A phenylalanine on a helix near the start of the chain marks this site, with small hydrophobic side chains beside it and acidic loops nearby. The target is a DUF3293 domain-containing protein from Actinomycetospora, possibly just one domain of it, and the binder is a 69-residue helical minibinder. Every structure here is predicted, and every binding outcome is computed from those structures rather than measured.

Target sequence: MAERVERFAGYAQARLRVRWHGGGTTELRPADEGTGDFPFDGPVHVLTAHNPGPERLDAAENQRRQEALVAELPAEVETWCGDAGAVDGSHVEESVVVRRLSDETAVALAARYGQDAIFRWTAEAWSILPCDGGEPLHRGWRTRSVGSGRGDRPD

Starting binder: SSSARLRSYLDLLEQMIRFAGREFRRRGLSDAELRRFVEAFISYLIRNEIESSEELPNALVRVYRDFFR

Structure prediction before any mutation:
Amino acid sequence: MAERVERFAGYAQARLRVRWHGGGTTELRPADEGTGDFPFDGPVHVLTAHNPGPERLDAAENQRRQEALVAELPAEVETWCGDAGAVDGSHVEESVVVRRLSDETAVALAARYGQDAIFRWTAEAWSILPCDGGEPLHRGWRTRSVGSGRGDRPD
Amino acid sequence: SSSARLRSYLDLLEQMIRFAGREFRRRGLSDAELRRFVEAFISYLIRNEIESSEELPNALVRVYRDFFR
């Protein structure tokens, strides 16, 4: 079956939406070249417990899994709600955006929830980190604000 | 710039070929089979004029599926 390659391609094309604490949403998309203005004080990881591997679970089970994943995060991390998926909206998964987590911890946590990969976002790259220890895939990136936000501006 | 776009394209292409190599090794497939796959992939990119990084992931999937039909 070609499912691993298909899931990898999905990760390589994925976009992220981050919902800020004070309101407002920023959408990141992979880009052919260049990067935008990075809104965090350091690298972030994007984790989901939804739909392990090739599975599609119902909403209640995905929600329970996501809550469990978030509960496992170290106390010192900072988190934001978000979602990742296809640019066209055909596939979207609730995610948590986490600052102050190491690559190793993030990958190990996602692997326990059956994920093939996670995302890492830095000023230099939008990256896919395989959970099997394979080489990261790096993309350029751009952002834009989506919808009206109120409260604090992104970073 | 067109130079930066080309570098990004080639970098992503290389990363995808490395991914395919790891997948072939995981499945126990030979180096010869991997070479045939890479040749098919490059041929597909040329024939279909796939010149942007945005298009590479879908191209990889199509060639991979055809290779293992």
């Amino acid at each position: 079956m070609a499912e691993r390659v298909e899931r990898f391609a999905g990760y390589a094309q994925a976009r992220l939406r981050v919902r800020w604490h004070g309101g407002g949403t920023t959408e990141l998309r992979p880009a052919d070249e260049g990067t935008g203005d990075f809104p965090f004080d350091g690298p972030v990881h994007v984790l989901t417990a939804h739909n392990p591997g090739p599975e599609r679970l119902d909403a209640a089970e995905n929600q329970r899994r996501q809550e469990a994943l978030v509960a496992e995060l170290p106390a010192e991390v900072e988190t934001w709600c978000g979602d990742a998926g296809a640019v066209d909206g055909s596939h979207v998964e609730e995610s948590v955006v986490v600052r102050r987590l190491s690559d190793e911890t993030a990958v190990a946590l996602a692997a326990r929830y059956g994920q093939d990969a996670i995302f890492r976002w830095t000023a230099e790259a939008w990256s896919i980190l395989p959970c099997d220890g394979g080489e990261p895939l790096h993309r350029g990136w751009r952002t834009r604000s989506v919808g009206s936000g109120r409260g604090d501006r992104p970073d | 710039s067109s130079s930066a776009r080309l570098r990004s394209y080639l970098d992503l292409l290389e990363q995808m070929i490395r991914f395919a190599g790891r997948e072939f090794r995981r499945r126990g497939l030979s180096d010869a089979e991997l070479r045939r796959f890479v040749e098919a992939f490059i041929s597909y990119l040329i024939r279909n004029e796939i010149e942007s990084s945005e298009e590479l992931p879908n191209a990889l999937v199509r060639v991979y599926r055809d290779f293992f039909r």

Mutations are always in the binder, whose first and third helices face the target. Each design is made from, and compared with, the best design so far.

## Design 1

Q: What does R22L do in the first helix?

A: It is predicted to weaken binding, so Arg22 stays. The arginine lies against the target's Gly134, whereas leucine finds no lasting contact. That target loop carries Asp132 and Glu135, so it probably suits a long, positive side chain better than a hydrophobic one.

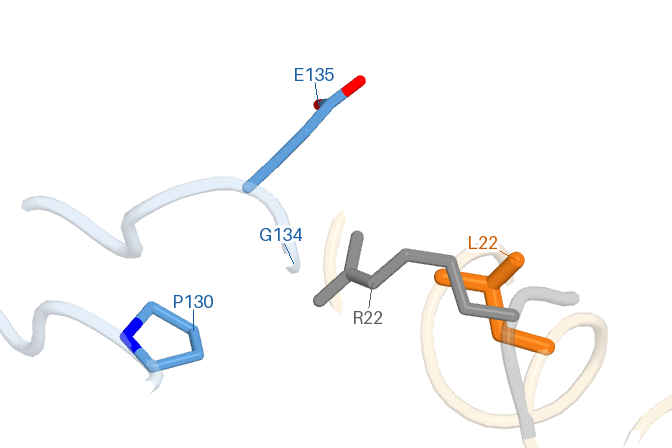
R22L is shown near the target's Pro130, Gly134 and Glu135, with the old side chain gray, the new one orange and target residues blue. Dashes in these pictures mark polar contacts in a single prediction; the text follows the consensus of the predictions, so the two can differ.

## Design 2

Q: How does R5Q, early in the same helix, fare?

A: Affinity is expected to fall, and Arg5 is retained. Both side chains rest on the target's Glu33, but glutamine lacks the complementary charge, which may account for the loss. The binder's Gln15 also loses its hydrogen bond to the backbone of target His138.

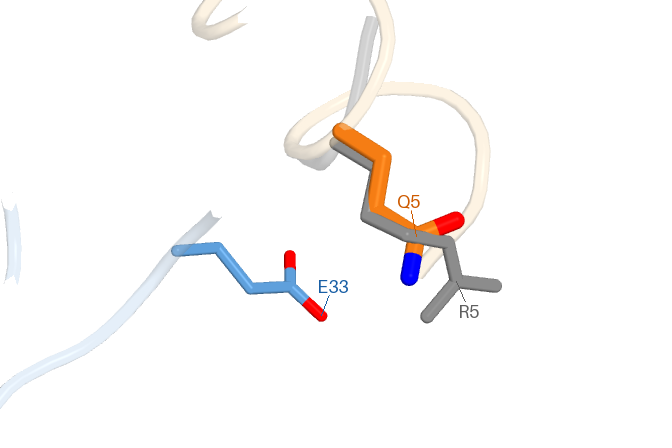
R5Q is shown with the target's Glu33.

## Design 3

Q: What follows from Y64P in the third helix?

A: Binding is predicted to diminish sharply, and the mutation is dropped. Tyr64 covers the target's Ala2 and Val5, while the proline variant cannot be placed reliably, so its contacts are unknown. Proline removes the aromatic ring and may also distort the helix.

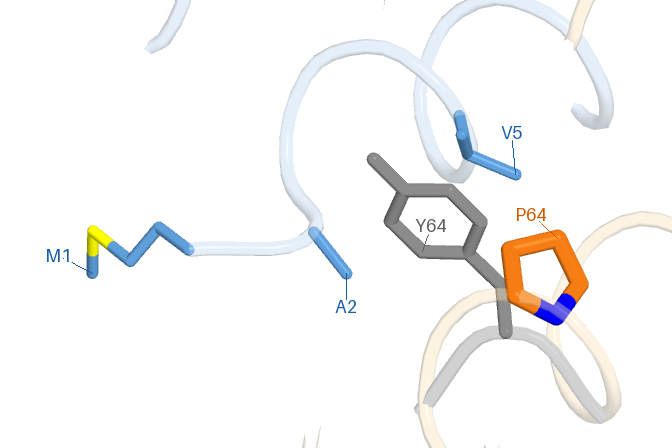
Y64P is overlaid on the earlier design's pose, beside the target's Met1, Ala2 and Val5.

## Design 4

Q: What is the effect of P57N, earlier in the third helix?

A: The binder is far less likely to bind, by the model, so Pro57 remains. Its ring nestles against Ala9, Ala12 and Gln13 of the target helix, and asparagine reaches only Gln13. A compact, nonpolar ring seems to fit this alanine surface better than a polar amide.

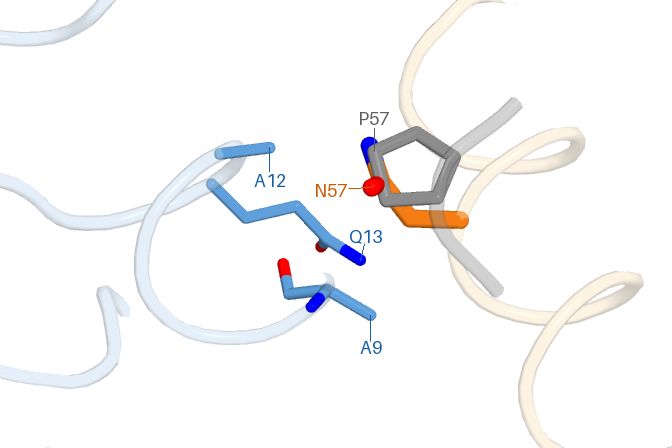
P57N is shown with the target's Ala9, Ala12 and Gln13.

## Design 5

Q: How does Y64S compare?

A: It is expected to reduce affinity and is not kept. Serine only grazes the target's Ala2 and Val5, where tyrosine makes substantial contact. Serine has no backbone constraint like proline's, so this result suggests that the lost ring itself matters.

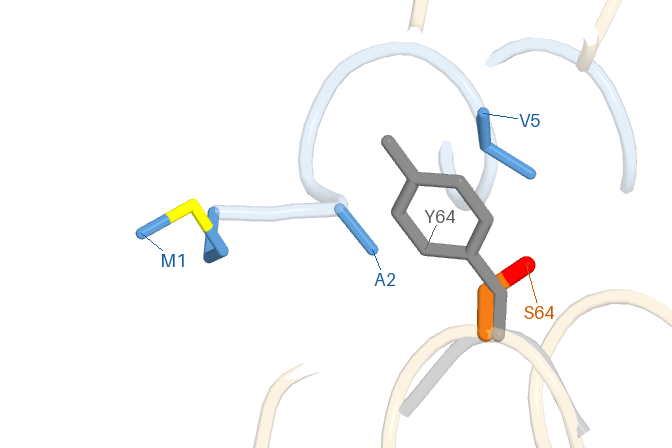
Y64S is shown with the target's Met1, Ala2 and Val5.

## Design 6

Q: What happens with Y64W?

A: This mutation is predicted to strengthen binding and is carried forward. Tryptophan keeps the contact with target Val5 but gives up Ala2. Its broader ring may cover the valine more effectively, consistent with the poorer results for serine and proline. The binder's Ser53 also gains a hydrogen bond to target Asp32.

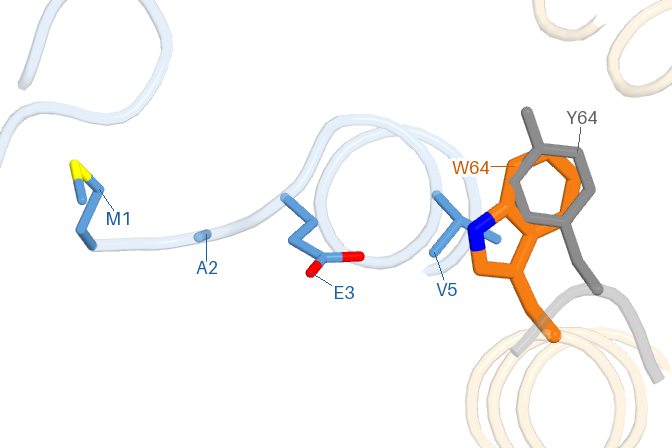
Y64W is shown with the target's Met1, Ala2, Glu3 and Val5.

## Design 7

Q: What does the combination Q15M+S53D+V61S do?

A: It is predicted to weaken binding greatly, and none of its mutations is kept. Met15 extends glutamine's contact with target Leu137 to Phe8 and Ile128. Asp53 replaces serine's hydrogen bond to target Asp32 with a close approach of negative charges, although it pairs with target Arg139. Ser61 still meets target Glu6 but loses valine's contact with Val5. Repulsion and lost packing are plausible causes, but no single mutation can be blamed.

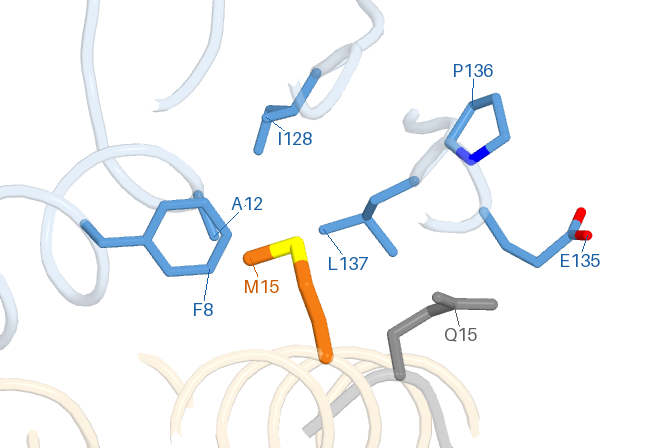
Q15M is shown with the target's Phe8, Ala12, Ile128, Glu135, Pro136 and Leu137.

## Design 8

Q: How does the charge reversal E23K in the first helix turn out?

A: A large drop in affinity is expected, so Glu23 stays. The glutamate lies along the target's Arg4 and forms a salt bridge with it. The model finds no trustworthy arrangement for the lysine variant, but replacing attraction with repulsion is a likely explanation.

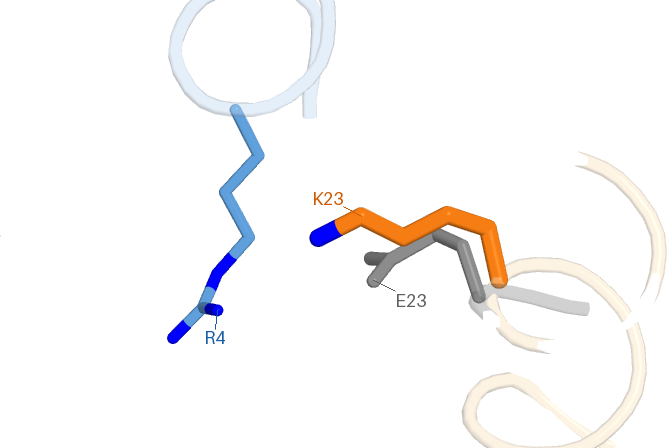
E23K is shown with the target's Arg4.

## Design 9

Q: What comes of L12A in the first helix?

A: It is predicted to boost binding and joins the best design so far. The binder's Leu12 presses on target Leu137, which alanine merely brushes, so local contacts do not explain the gain. Removing leucine may let the helix settle differently: the binder's Arg22 now forms a salt bridge with target Asp132 and regains contact with Gly134.

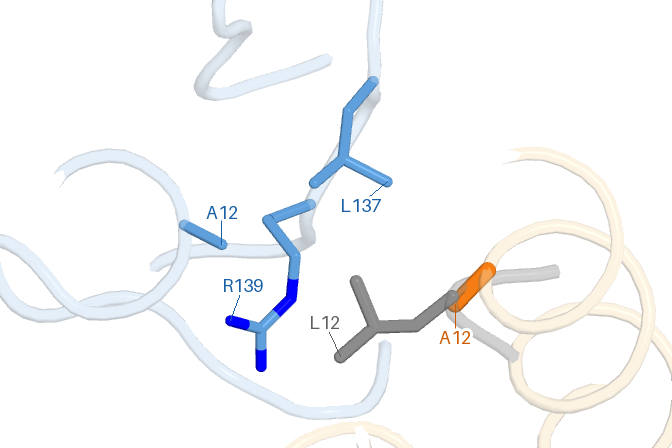
L12A is shown with the target's Ala12, Leu137 and Arg139.

## Design 10

Q: What about M16L, one helical turn along?

A: The binder becomes more likely to bind, by the model, and Leu16 is adopted. Methionine contacts the target's Phe8, while leucine reaches both Phe8 and Leu137. Its branched shape appears well suited to bridging these hydrophobic side chains. The binder's Glu23 also gains a salt bridge with target Arg4 and contact with Val5.

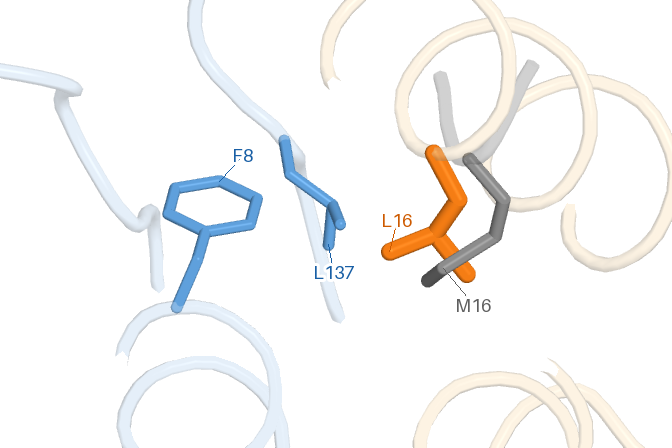
M16L is shown with the target's Phe8 and Leu137.

## Design 11

Q: What does A32E do in the second helix?

A: Predicted binding is essentially unchanged, and the binder keeps Ala32. Neither alanine nor glutamate makes sustained contact with the target, which probably explains why the added charge matters so little.

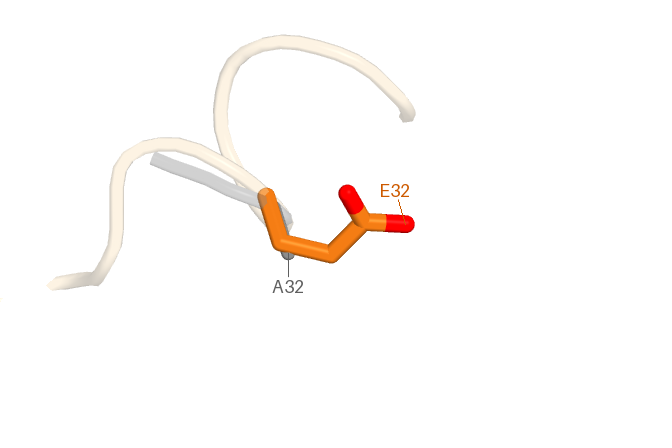
A32E is shown with no target residue close enough to draw.

## Design 12

Q: How does L13A+F19Y+D66E perform?

A: The combination is expected to enhance affinity, and all three mutations are carried forward. Binder positions 13 and 66 have no stable target contact before or after. Tyr19 preserves phenylalanine's packing on the target's Arg4, Val5 and Phe8, and its hydroxyl-tipped ring also reaches Pro130. That reach may help, but these mutations are not tested separately, and the other two could act through the binder's fold.

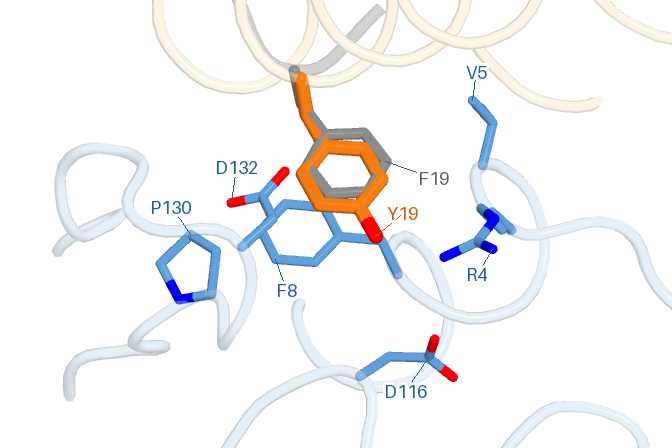
F19Y is shown with the target's Arg4, Val5, Phe8, Asp116, Pro130 and Asp132.

## Design 13

Q: What is the result of A12Q?

A: Expected affinity stays about level, so the binder retains Ala12. Where alanine scarcely meets target Leu137, glutamine lies against Leu137 and Arg139 and hydrogen-bonds to the arginine. The cost of ordering and desolvating a polar side chain may offset these contacts. Since glutamine is tolerated, size alone does not explain why leucine fares worse here.

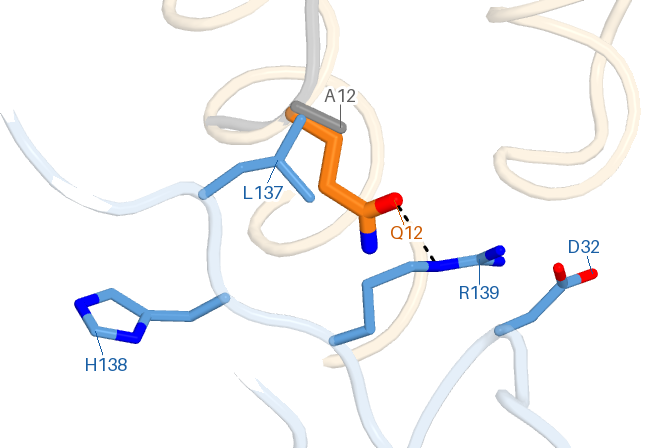
A12Q is shown with the target's Asp32, Leu137, His138 and Arg139.

## Design 14

Q: What does S8T do in the first helix?

A: It is predicted to diminish binding severely and is discarded. The binder's Ser8 hydrogen-bonds to the backbone of target Asp32, whereas threonine loses that bond and hardly reaches the residue. Both carry a hydroxyl, but threonine's extra methyl group may keep it from pointing the right way.

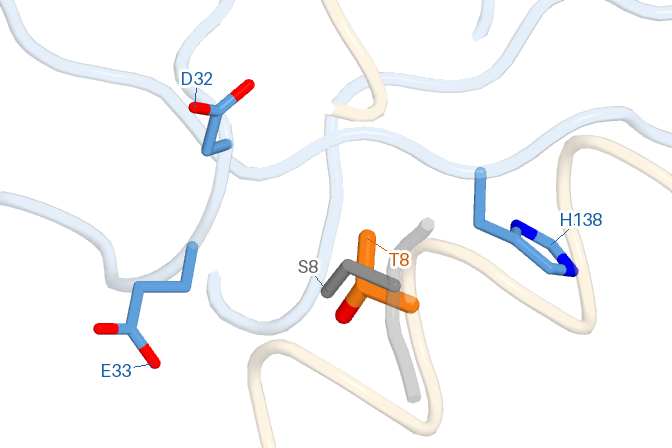
S8T is shown with the target's Asp32, Glu33 and His138.

## Design 15

Q: How does Q15R fare?

A: The binder is about as likely to bind as before, by the model, and Gln15 stays. Arginine keeps glutamine's contact with target Leu137, adds packing and a salt bridge at Glu135, and hydrogen-bonds to the backbone of Pro136. These additions bring no clear predicted benefit, perhaps because water competes for the same polar groups.

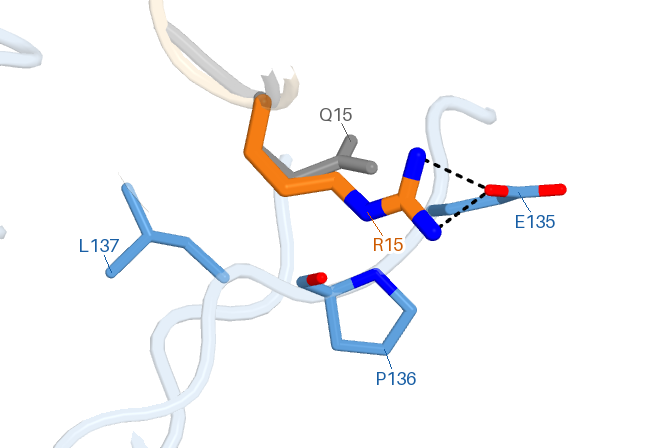
Q15R is shown with the target's Glu135, Pro136 and Leu137.

## Design 16

Q: What follows from the charge reversal R26E, late in the first helix?

A: Affinity is expected to fall steeply, so Arg26 remains. The arginine lies against target Arg4 despite their matching charges. Glutamate trades that packing for a salt bridge with Arg4, but sits near the negative target Asp132, and the binder's Tyr19 loses target Pro130. The wider acidic surroundings may count for more than the single new charge pair.

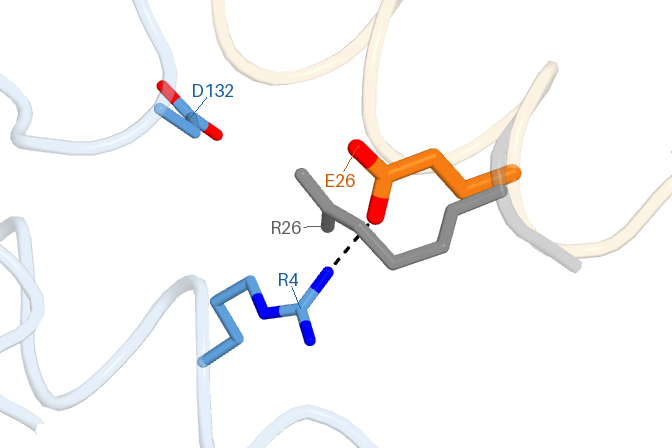
R26E is shown with the target's Arg4 and Asp132.

## Design 17

Q: What is the effect of R65K, late in the third helix?

A: The mutation is predicted to weaken binding and is left out. Arginine both lies against target Glu6 and forms a salt bridge with it, while lysine keeps only the bridge here. Arginine's broad, flat tip may offer a fit that charge alone cannot. The binder's Tyr19 again loses target Pro130.

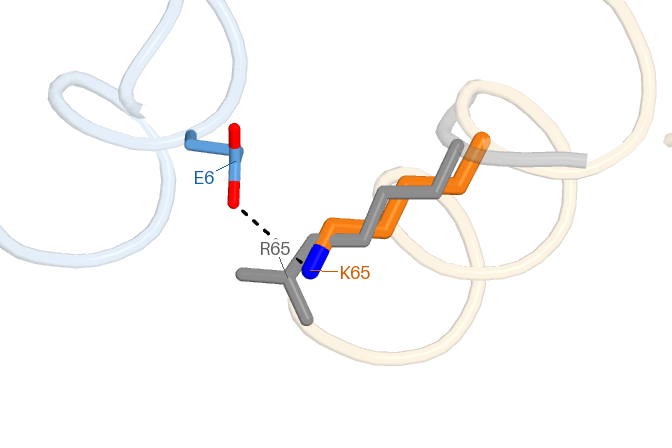
R65K is shown with the target's Glu6.

## Design 18

Q: What does R5H+L16W+R65K do?

A: Together they are expected to reduce affinity, and none is adopted. His5 touches target Glu33 but lacks the salt bridge that Arg5 now makes. Trp16 keeps target Leu137 but exchanges Phe8 for Ala12, perhaps because it is too bulky for leucine's place. Lys65 retains both packing and the salt bridge at target Glu6 this time. R65K is unfavorable by itself, so the other mutations' shares remain uncertain.

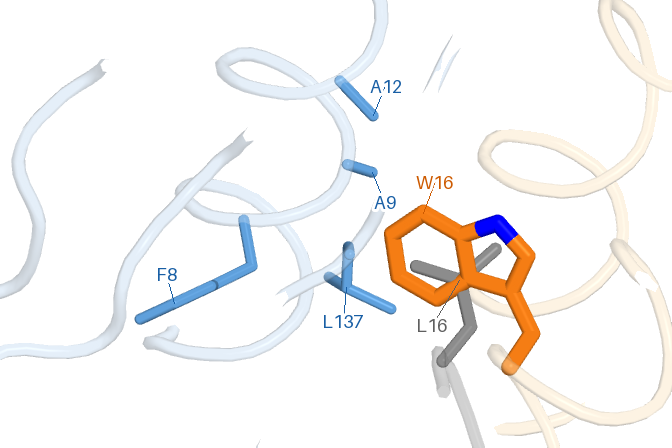
L16W is shown with the target's Phe8, Ala9, Ala12 and Leu137.

## The resulting binder

The best overall is design 12, which carries L12A+L13A+M16L+F19Y+Y64W+D66E. It is predicted to bind much more strongly than the starting binder, and its interface is modelled with confidence.

Final binder: SSSARLRSYLDAAEQLIRYAGREFRRRGLSDAELRRFVEAFISYLIRNEIESSEELPNALVRVWREFFR

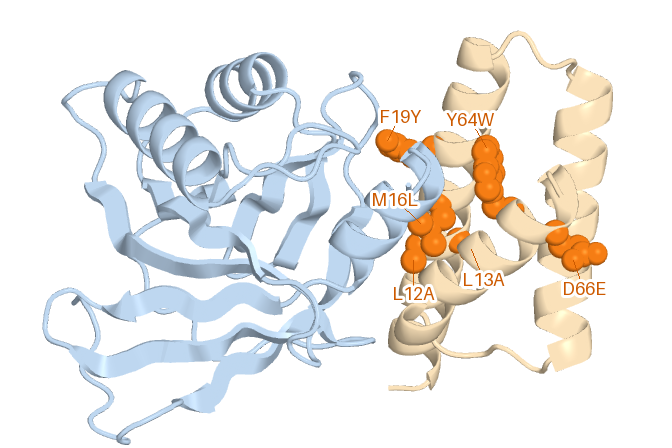
The final complex is shown with the target pale blue, the binder pale orange and side chains that differ from the start as orange spheres.

## What this target wants

The predictions favor a well-fitted hydrophobic core. On the binder's first helix, Leu16 bridges target Phe8 and Leu137, and the aromatic Tyr19 spans target Arg4, Val5, Phe8 and Pro130. On the third helix, compact Pro57 fits against target Ala9, Ala12 and Gln13. Position 64 favors a large aromatic ring over target Val5, and in the final model Trp64 also hydrogen-bonds to target Glu3.

Around that core, the predictions favor arginines at binder positions 5, 22 and 65, facing target Glu33, Asp132 and Glu6 respectively. They also favor glutamate at 23 opposite target Arg4, with arginine retained at 26. The binder's Ser8 and Ser53 supply hydrogen bonds to target Asp32, although only Ser8 is tested alone. Binder position 12 accepts alanine or glutamine better than leucine, and position 15 accepts glutamine or arginine.

The changes to avoid, by the model, are charge reversals at binder positions 23 and 26, threonine at 8, asparagine at 57, and serine or proline at 64. Replacing the arginines at 5, 22 or 65 is also disfavored for the substitutions tried. An added salt bridge or hydrogen bond does not by itself improve predicted binding, so each needs weighing against nearby charges and the packing it displaces.